The starting design is a nanobody modelled against a DUF3253 domain-containing protein from Alphaproteobacteria, where it lies across a helix and the neighbouring loops. Every structure and binding effect described here is computed, and none has been measured.

Target sequence: MSKASYVKRVVMTHDTEETEEPVIDPIAQSILDTLADGSALTVEQMAKVIGEQRKKPKDGPQLWRKYMQAVKQQAMHLGKTGKIEIVHKGVVVDPDNFKGRVHLHLKK

Starting nanobody: QVQLQESGGGLVQAGGSLRLSCAASGSISGFDSVGWYRQAPGKQREFVAISLLSITVSAGSVKGRFTISRDNAKNTVYLQMNSLEPEDTAVYYCNVDNILAGYWGQGTQVTVSA

Modelled complex:
């Protein structure tokens, strides 16, 4: 795995080994920034925050819905790389396989 | 329907502070999100700071310098702007949203001189 190209761009398929610092997905960065104060949010709540951050004057009040899948995918990624925990009813769950209402928070 | 009116803008030197106010014509306690956005000439409107679900989030370029707050009893949203930089020059817009509707103010000009 290579320098600036990690997960990356076009061709590179896979998790390169570890390690150069990759370009972080903007949605993933928004998740981390939102959780930085120690908050725990559901996927729906996070999608609403991100929708408000990205809205333009023409957007309606349901914009957050289009971010739901991206938030889920980025939360899975951040959980797998140890940046956040995904929690169901007080228990940290497998980031690759979770159901029901979960909360996201930074891993300490 | 709610009407929003921003005030508190003006000309300020770099390093200075301003407090923007956004007065609503009706109750804002029923709105899930309040926020400030800005638009510089020739650019798209961009997020500055929001308060949603008791969580506040600010754009990276203003983090630590700008603070959003609201006073539901006065139906007013505030933006405290400290350590202003020329790059903060823009028209600043207030916004409140709920699941049914969103409302925008008419904007107030902030100009930060070097």
């Amino acid at each position: 795995m290579s320098k600036a190209s990690y997960v990356k761009r076009v061709v590179m398929t896979h998790d390169t080994e570890e390690t150069e610092e990759p370009v972080i997905d903007p949605i993933a960065q928004s998740i981390l920034d939102t959780l930085a104060d120690g908050s725990a949010l559901t996927v729906e709540q996070m999608a609403k925050v991100i929708g408000e951050q990205r809205k333009k004057p023409k957007d309606g009040p349901q914009l957050w819905r289009k971010y739901m899948q991206a938030v889920k995918q980025q939360a899975m990624h951040l959980g797998k790389t140890g940046k956040i925990e995904i929690v169901h009813k007080g228990v940290v769950v497998d980031p690759d396989n979770f159901k029901g209402r979960v909360h996201l928070h930074l891993k300490k | 329907q709610v009407q929003l009116q921003e005030s508190g803008g003006g000309l300020v030197q770099a390093g200075g502070s301003l407090r923007l106010s956004c007065a609503a014509s009706g109750s804002i306690s029923g709105f899930d999100s309040v926020g400030w956005y800005r638009q510089a000439p020739g650019k798209q409107r961009e997020f500055v700071a929001i308060s949603l679900l008791s969580i506040t989030v600010s754009a990276g370029s203003v983090k630590g310098r700008f603070t959003i707050s609201r006073d539901n009893a006065k139906n007013t949203v505030y933006l405290q702007m400290n350590s202003l930089e020329p790059e903060d020059t823009a028209v600043y817009y207030c916004n409140v949203d709920n699941i049914l509707a969103g409302y925008w103010g008419q904007g107030t000009q902030v100009t930060v001189s070097a």

Residues are numbered sequentially along each chain, not by an antibody scheme. The binder's CDR2 covers a partly hydrophobic patch on the target: Ile50 rests on Val49 and Glu52, Leu52 on Lys48 and Val49, Leu53 on Gln45, and Ile55 on Leu41. Ser33 in CDR1 hydrogen bonds to the target's Glu52. From CDR3, Asn95 hydrogen bonds to the target's Lys55, and Asp97 forms a salt bridge with it while sitting close to the like charge of Glu52. Framework residues Tyr37, Arg45, Phe47 and Trp104 extend the interface.

Each design below makes two replacements in the binder and is compared with the baseline, the best design so far, initially this one.

Against the baseline, Leu52→Tyr + Leu53→Gln is predicted to give a much poorer binder. The leucines lie against the target's Lys48, Val49 and Gln45, and the variant has no reliable pose. A bulky ring and a polar amide may fit this patch badly, though their effects cannot be separated.

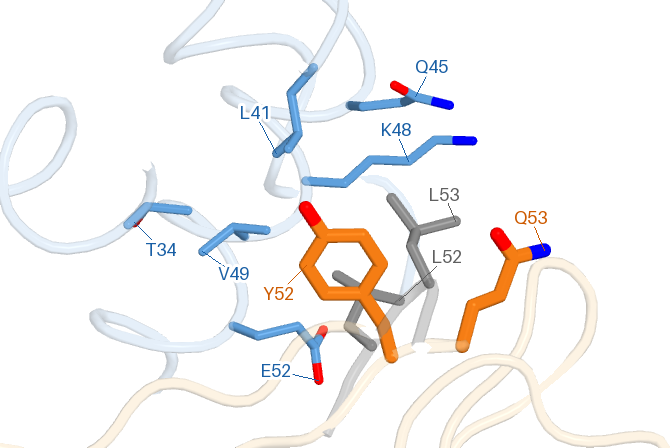
Leu52→Tyr + Leu53→Gln overlaid on the baseline pose near the target's Gln45, Lys48 and Val49, with old side chains gray, new ones orange and target residues blue. The close-ups each come from a single predicted structure, whose polar contacts are dashed; some don't hold up in repeat predictions, and the text doesn't count them.

The Ser33→Ala + Asn95→Ser pair is expected to boost affinity. Ala33 gives up the hydrogen bond to the target's Glu52 but stays in contact, while Ser95 keeps the bond to the target's Lys55. Both side chains shrink, which may let the surfaces settle together more easily. This design becomes the baseline.

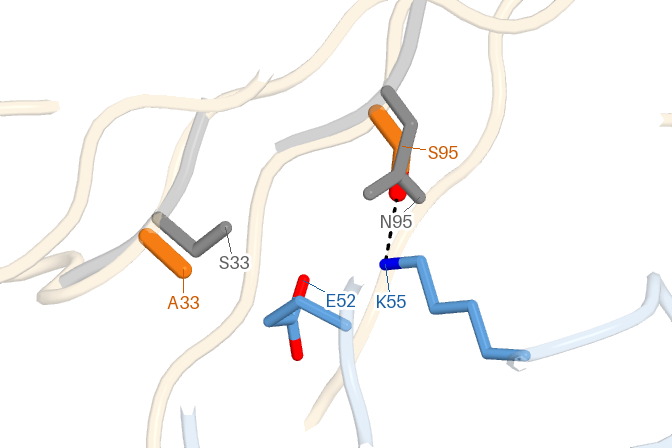
Ser33→Ala + Asn95→Ser with the target's Glu52 and Lys55.

With Ala33→Asn + Ile50→Trp, the modelled interface is far worse than the baseline's. Both original residues touch the target's Glu52, and both replacements are larger. No dependable pose emerges, so crowding around that glutamate is only an inference.

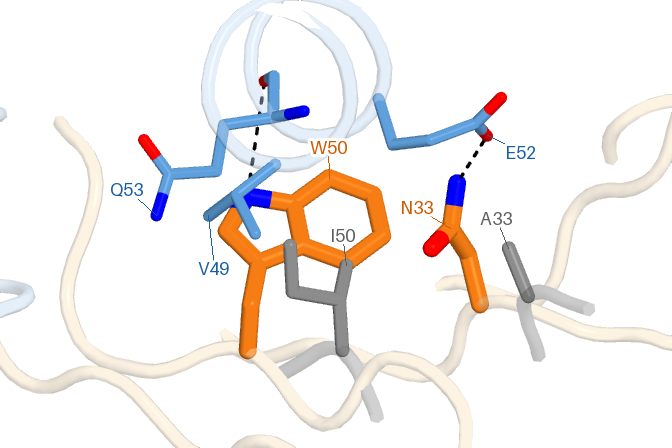
Ile50→Trp + Ala33→Asn with the target's Val49, Glu52 and Gln53.

Ile55→Gln + Ala101→Val is predicted to leave a poorer binder. Position 55 trades hydrophobic contact with the target's Leu41 for a hydrogen bond to Ser39, while CDR3 position 101 only grazes the target's Pro61 either way. An exposed hydrogen bond competes with water and may not repay the lost packing.

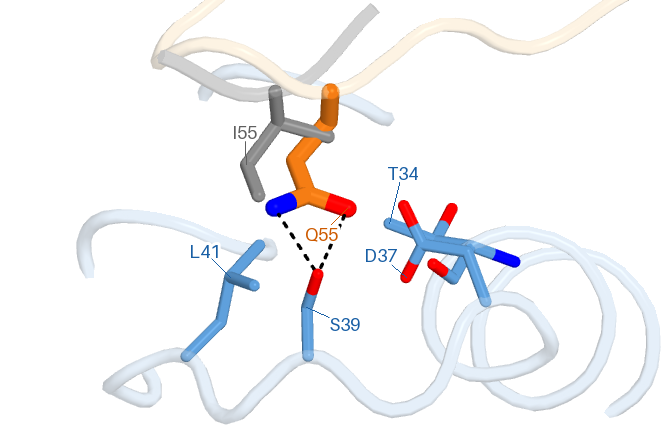
Ile55→Gln with the target's Ser39 and Leu41.

The Ile50→Arg + Ser95→Glu pair severely compromises predicted affinity. The charges look complementary, since position 50 faces the target's Glu52 and position 95 its Lys55, yet the model cannot place the variant with confidence. Long charged side chains need room and are costly to strip of water, which may outweigh any attraction.

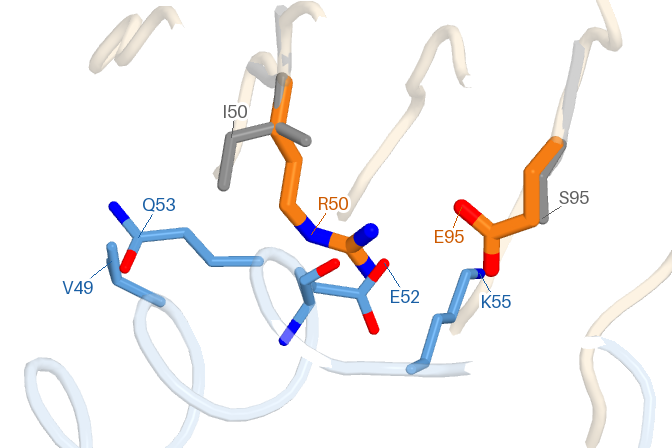
Ile50→Arg + Ser95→Glu overlaid on the baseline pose near the target's Val49, Glu52 and Lys55.

For Leu52→Pro + Ile55→Met, the computed interface is worse than the baseline's. The binder docks differently: position 52 leaves the target's Lys48 and Val49 for Leu41, and Met55 merely brushes Thr34, Asp37, Val49 and Gln53. Proline restricts the backbone and may reshape CDR2.

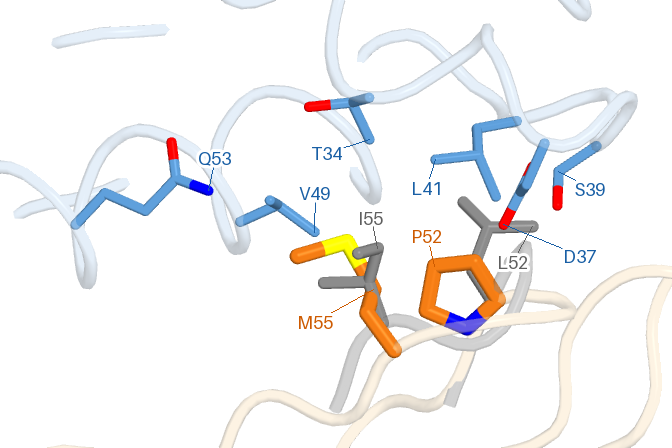
Leu52→Pro + Ile55→Met near the target's Leu41 and Val49, with the baseline binder overlaid on the new pose.

Against the baseline, Leu52→His + Ala101→Ile is predicted to bind much more weakly. No trustworthy pose is found. Ala101 has little contact to lose, so suspicion falls on putting a polar ring where leucine covers the target's Lys48 and Val49, though the larger Ile101 could also interfere.

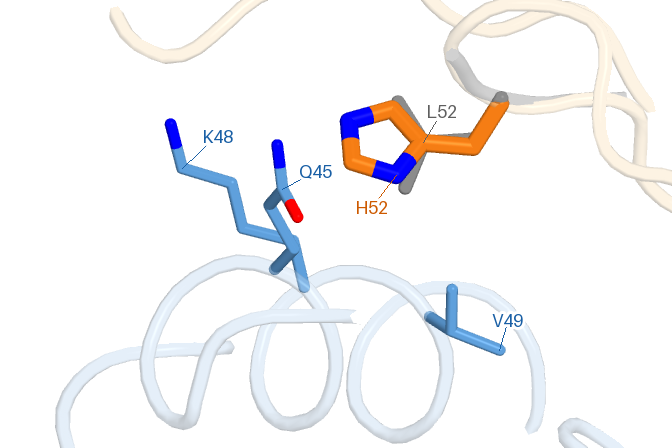
Leu52→His overlaid on the baseline pose near the target's Gln45, Lys48 and Val49.

The Leu52→Gly + Ile99→Glu pair is expected to cut affinity sharply. The binder adopts another pose, with Gly52 making a backbone hydrogen bond to the target's Gln53. CDR3 position 99 loses its backbone bond to the target's Gln62, instead forming a salt bridge with Lys66 and a backbone bond to Tyr67. These attractive contacts apparently cannot make up for the original fit.

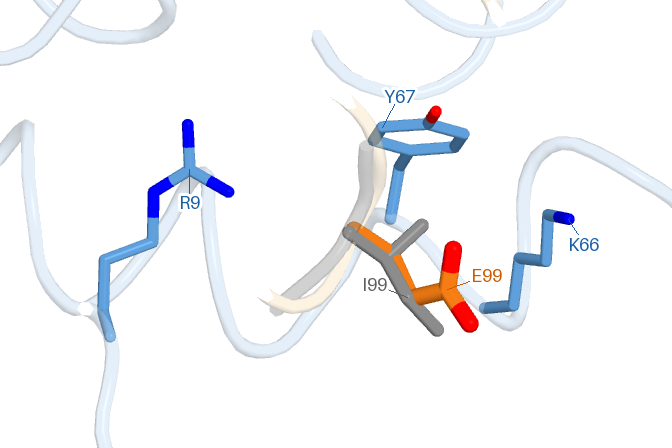
Ile99→Glu near the target's Lys66 and Tyr67, with the baseline binder overlaid on the new pose.

With Ala33→His + Ser95→Tyr, the predicted interface falls far below the baseline's. Rings replace the small residues that meet the target's Glu52 and Lys55, and the pose becomes uncertain. Lack of space is a plausible cause.

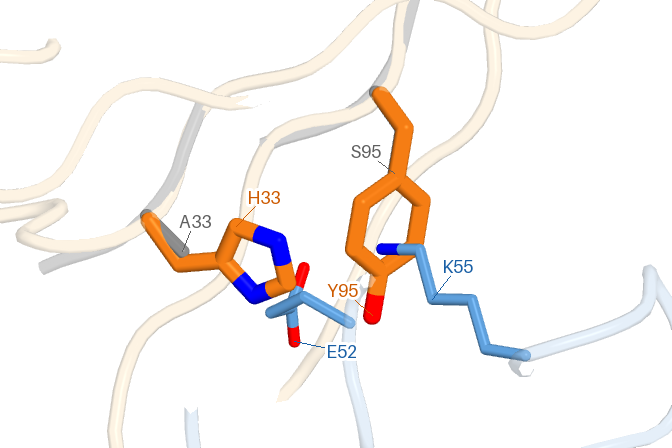
Ala33→His + Ser95→Tyr overlaid on the baseline pose near the target's Glu52 and Lys55.

Ile50→Met + Asn98→Leu is predicted to make a much poorer binder. Met50 retains contact with the target's Val49 and Glu52. In CDR3, where Asn98 only skims the target's Pro61, Leu98 reaches Lys48 and Trp64, and the binder's Leu52 also gains contact with Gln45. These contacts do not explain the loss.

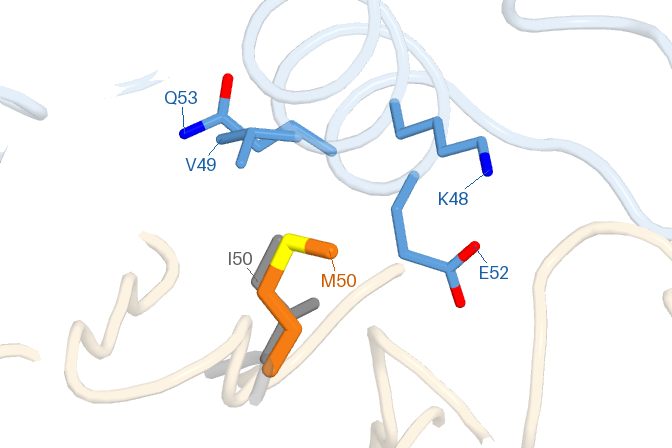
Ile50→Met with the target's Val49 and Glu52.

The Ala33→Ser + Leu53→Lys pair lowers modelled affinity. In a different pose, Ser33 hydrogen bonds to the target's Gln45, away from Glu52, while Lys53 leaves Gln45 to bond with the loop of Asp37, Gly38 and Ser39. That acidic loop may attract the lysine, but the restored serine could also contribute to the decline.

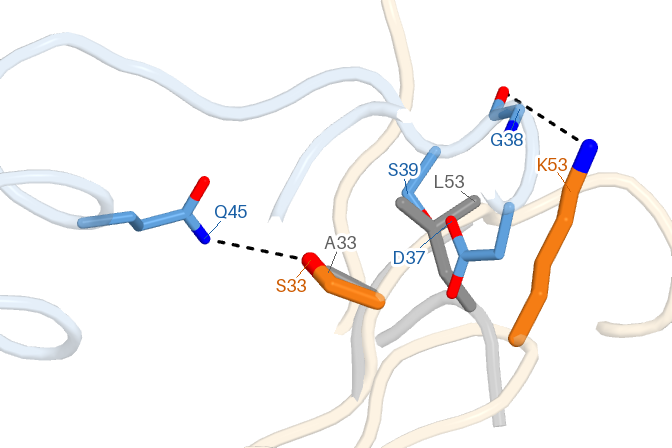
Leu53→Lys + Ala33→Ser near the target's Asp37, Gly38, Ser39 and Gln45, with the baseline binder overlaid on the new pose.

For Leu53→Glu + Asp97→Leu, the computed interface is about as good as the baseline's. Glu53 hydrogen bonds to the target's Gln45, which the binder's Ile55 now also touches. Leu97 leans against the target's Glu52 and Pro61, losing the salt bridge to Lys55 but also the repulsion from Glu52. Gains and losses may cancel, and the baseline is kept.

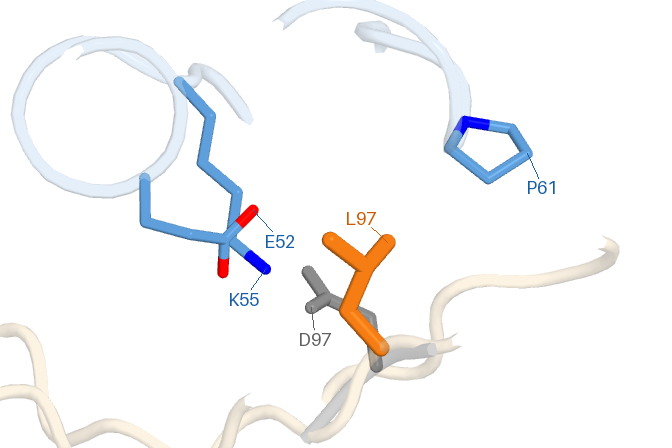
Asp97→Leu with the target's Glu52, Lys55 and Pro61.

Against the baseline, Ala33→His + Asp97→Tyr is predicted to leave a far weaker binder. His33 touches the target's Lys48 and hydrogen bonds to Glu52, while Tyr97 exchanges the salt bridge for packing against Lys55 and Pro61. The previous design loses that bridge without evident harm, so the bulk of the rings seems the likelier problem.

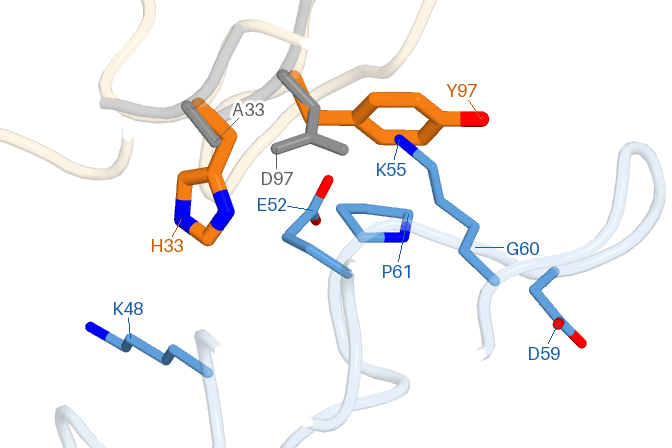
Asp97→Tyr + Ala33→His with the target's Lys48, Glu52, Lys55 and Pro61.

The Ile50→Val + Gly102→Ile pair is expected to raise affinity. Val50 lets go of the target's Val49 but stays against Glu52. In CDR3, Gly102 scarcely reaches the target's Pro61, whereas Ile102 nestles against Lys55, Gly60 and Pro61. Covering the proline ring and the lysine's hydrocarbon stem plausibly helps, although the smaller valine may share the credit. This design becomes the baseline, retaining Ala33 and Ser95.

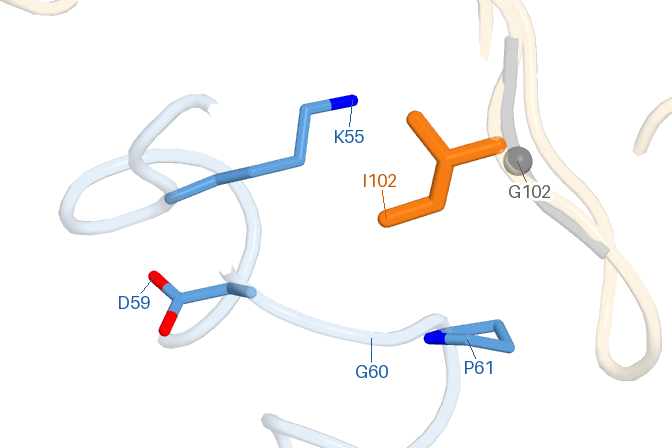
Gly102→Ile with the target's Lys55, Gly60 and Pro61.

With Ile55→Asn + Asp97→Trp, the modelled interface is much worse than the baseline's. The pair removes a hydrophobic partner for the target's Leu41 and puts the largest side chain beside Glu52 and Lys55. Either could be responsible, and there is no credible pose to help decide.

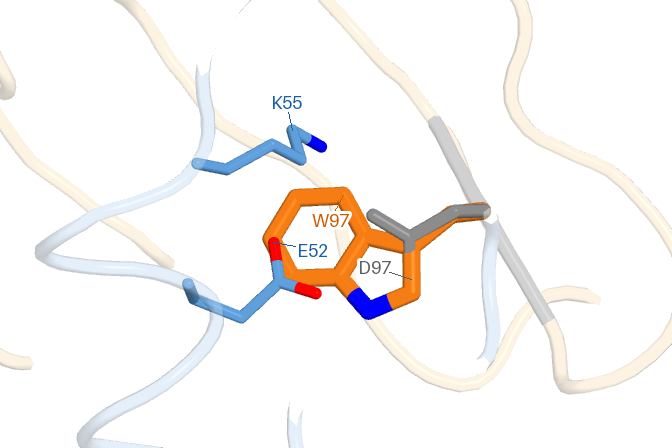
Asp97→Trp overlaid on the baseline pose near the target's Glu52 and Lys55.

Ala33→His + Ile102→Thr is predicted to give a much poorer binder. His33 hydrogen bonds to the target's Glu52, while Thr102 keeps Lys55 but loses Gly60 and Pro61. The binder's Asp32 gains a salt bridge to Lys48 and its Val57 meets Val49, but its Arg45 loses a backbone bond to Lys56 and its Leu53 leaves Gln45. Histidine may be nudging the binder out of place while threonine covers less of the loop.

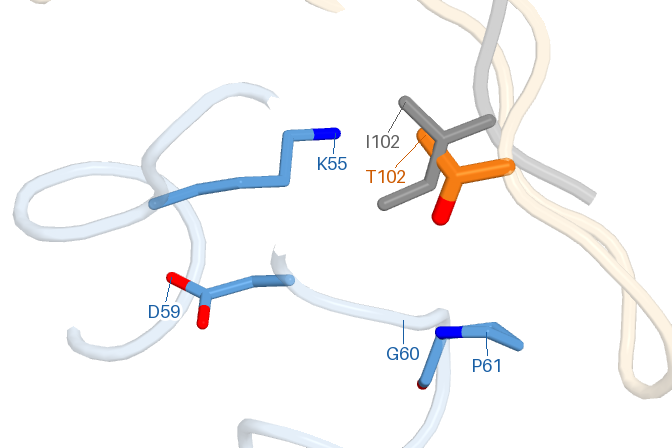
Ile102→Thr with the target's Lys55, Gly60 and Pro61.

The Ala33→Tyr + Val57→Asn pair greatly reduces predicted affinity. CDR2's Val57 has only glancing contact with the target's Thr34, Val49 and Gln53, and the variant yields no convincing pose. Another ring facing the target's Glu52 is the more obvious suspect.

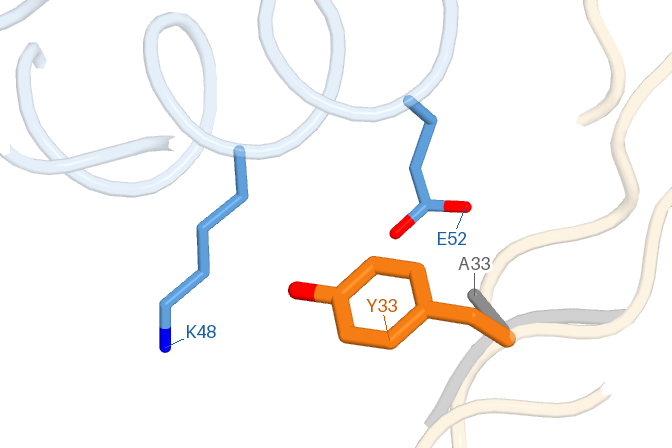
Ala33→Tyr overlaid on the baseline pose near the target's Lys48 and Glu52.

For Ala33→Val + Ala101→Pro, the computed interface is far worse than the baseline's. Val33 touches the target's Lys48 as well as Glu52, Pro101 makes no stable contact, and the pose shifts. The binder's Asp32 and Leu52 pick up Lys48 and Gln45, respectively, but its Arg45, Leu53 and Asp97 lose their links to Lys56, Gln45 and Lys55. Even valine may be too large here, or proline may distort CDR3.

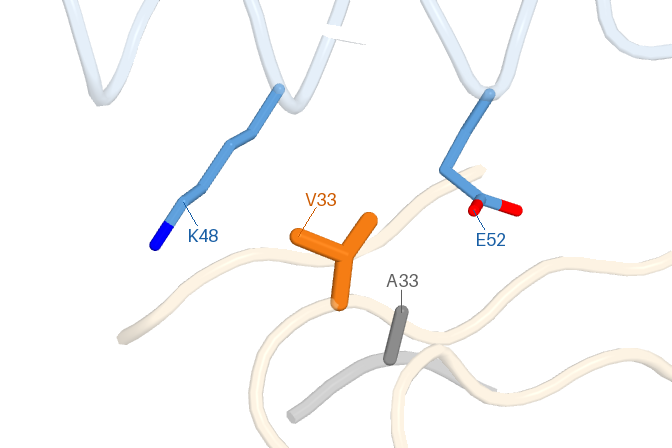
Ala33→Val with the target's Lys48 and Glu52.

The best design overall carries Ser33→Ala + Ile50→Val + Asn95→Ser + Gly102→Ile. It is predicted to bind far better than the starting nanobody, with a confidently modelled interface.

Final sequence: QVQLQESGGGLVQAGGSLRLSCAASGSISGFDAVGWYRQAPGKQREFVAVSLLSITVSAGSVKGRFTISRDNAKNTVYLQMNSLEPEDTAVYYCSVDNILAIYWGQGTQVTVSA

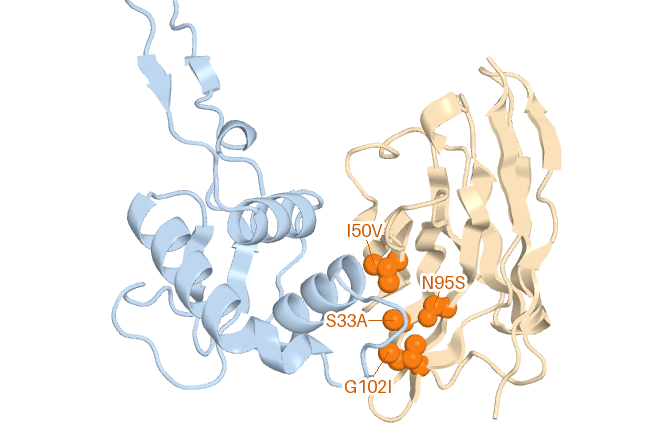
The final complex, with the target pale blue, the binder pale orange and side chains that differ from the start as orange spheres.

For this target, the predictions favor compact residues around its Glu52 and Lys55: alanine at binder position 33, valine at 50 and a small hydrogen-bonding serine at 95. Hydrophobic side chains are favored on either side, with Leu52 over the target's Lys48 and Val49, Ile55 against Leu41, and Ile102 against Lys55, Gly60 and Pro61. The binder's Tyr37, Arg45, Phe47 and Trp104, along with the backbone of Ile99, support the pose and are worth preserving, though the framework contacts are never varied directly. Positions 53 and 97 appear more flexible, accepting either leucine with aspartate or glutamate with leucine.

The predictions discourage enlarging positions 33, 50 and 95, placing aromatic rings at 97, putting proline at 52 or 101, and giving up the aliphatic side chains at 52, 55 and 102. Because every replacement is tested with a partner, these preferences are inferred from patterns across designs. Added hydrogen bonds and salt bridges repeatedly accompany weaker predicted binding, so the modelled target seems to reward a close fit in the original pose above extra polar contacts.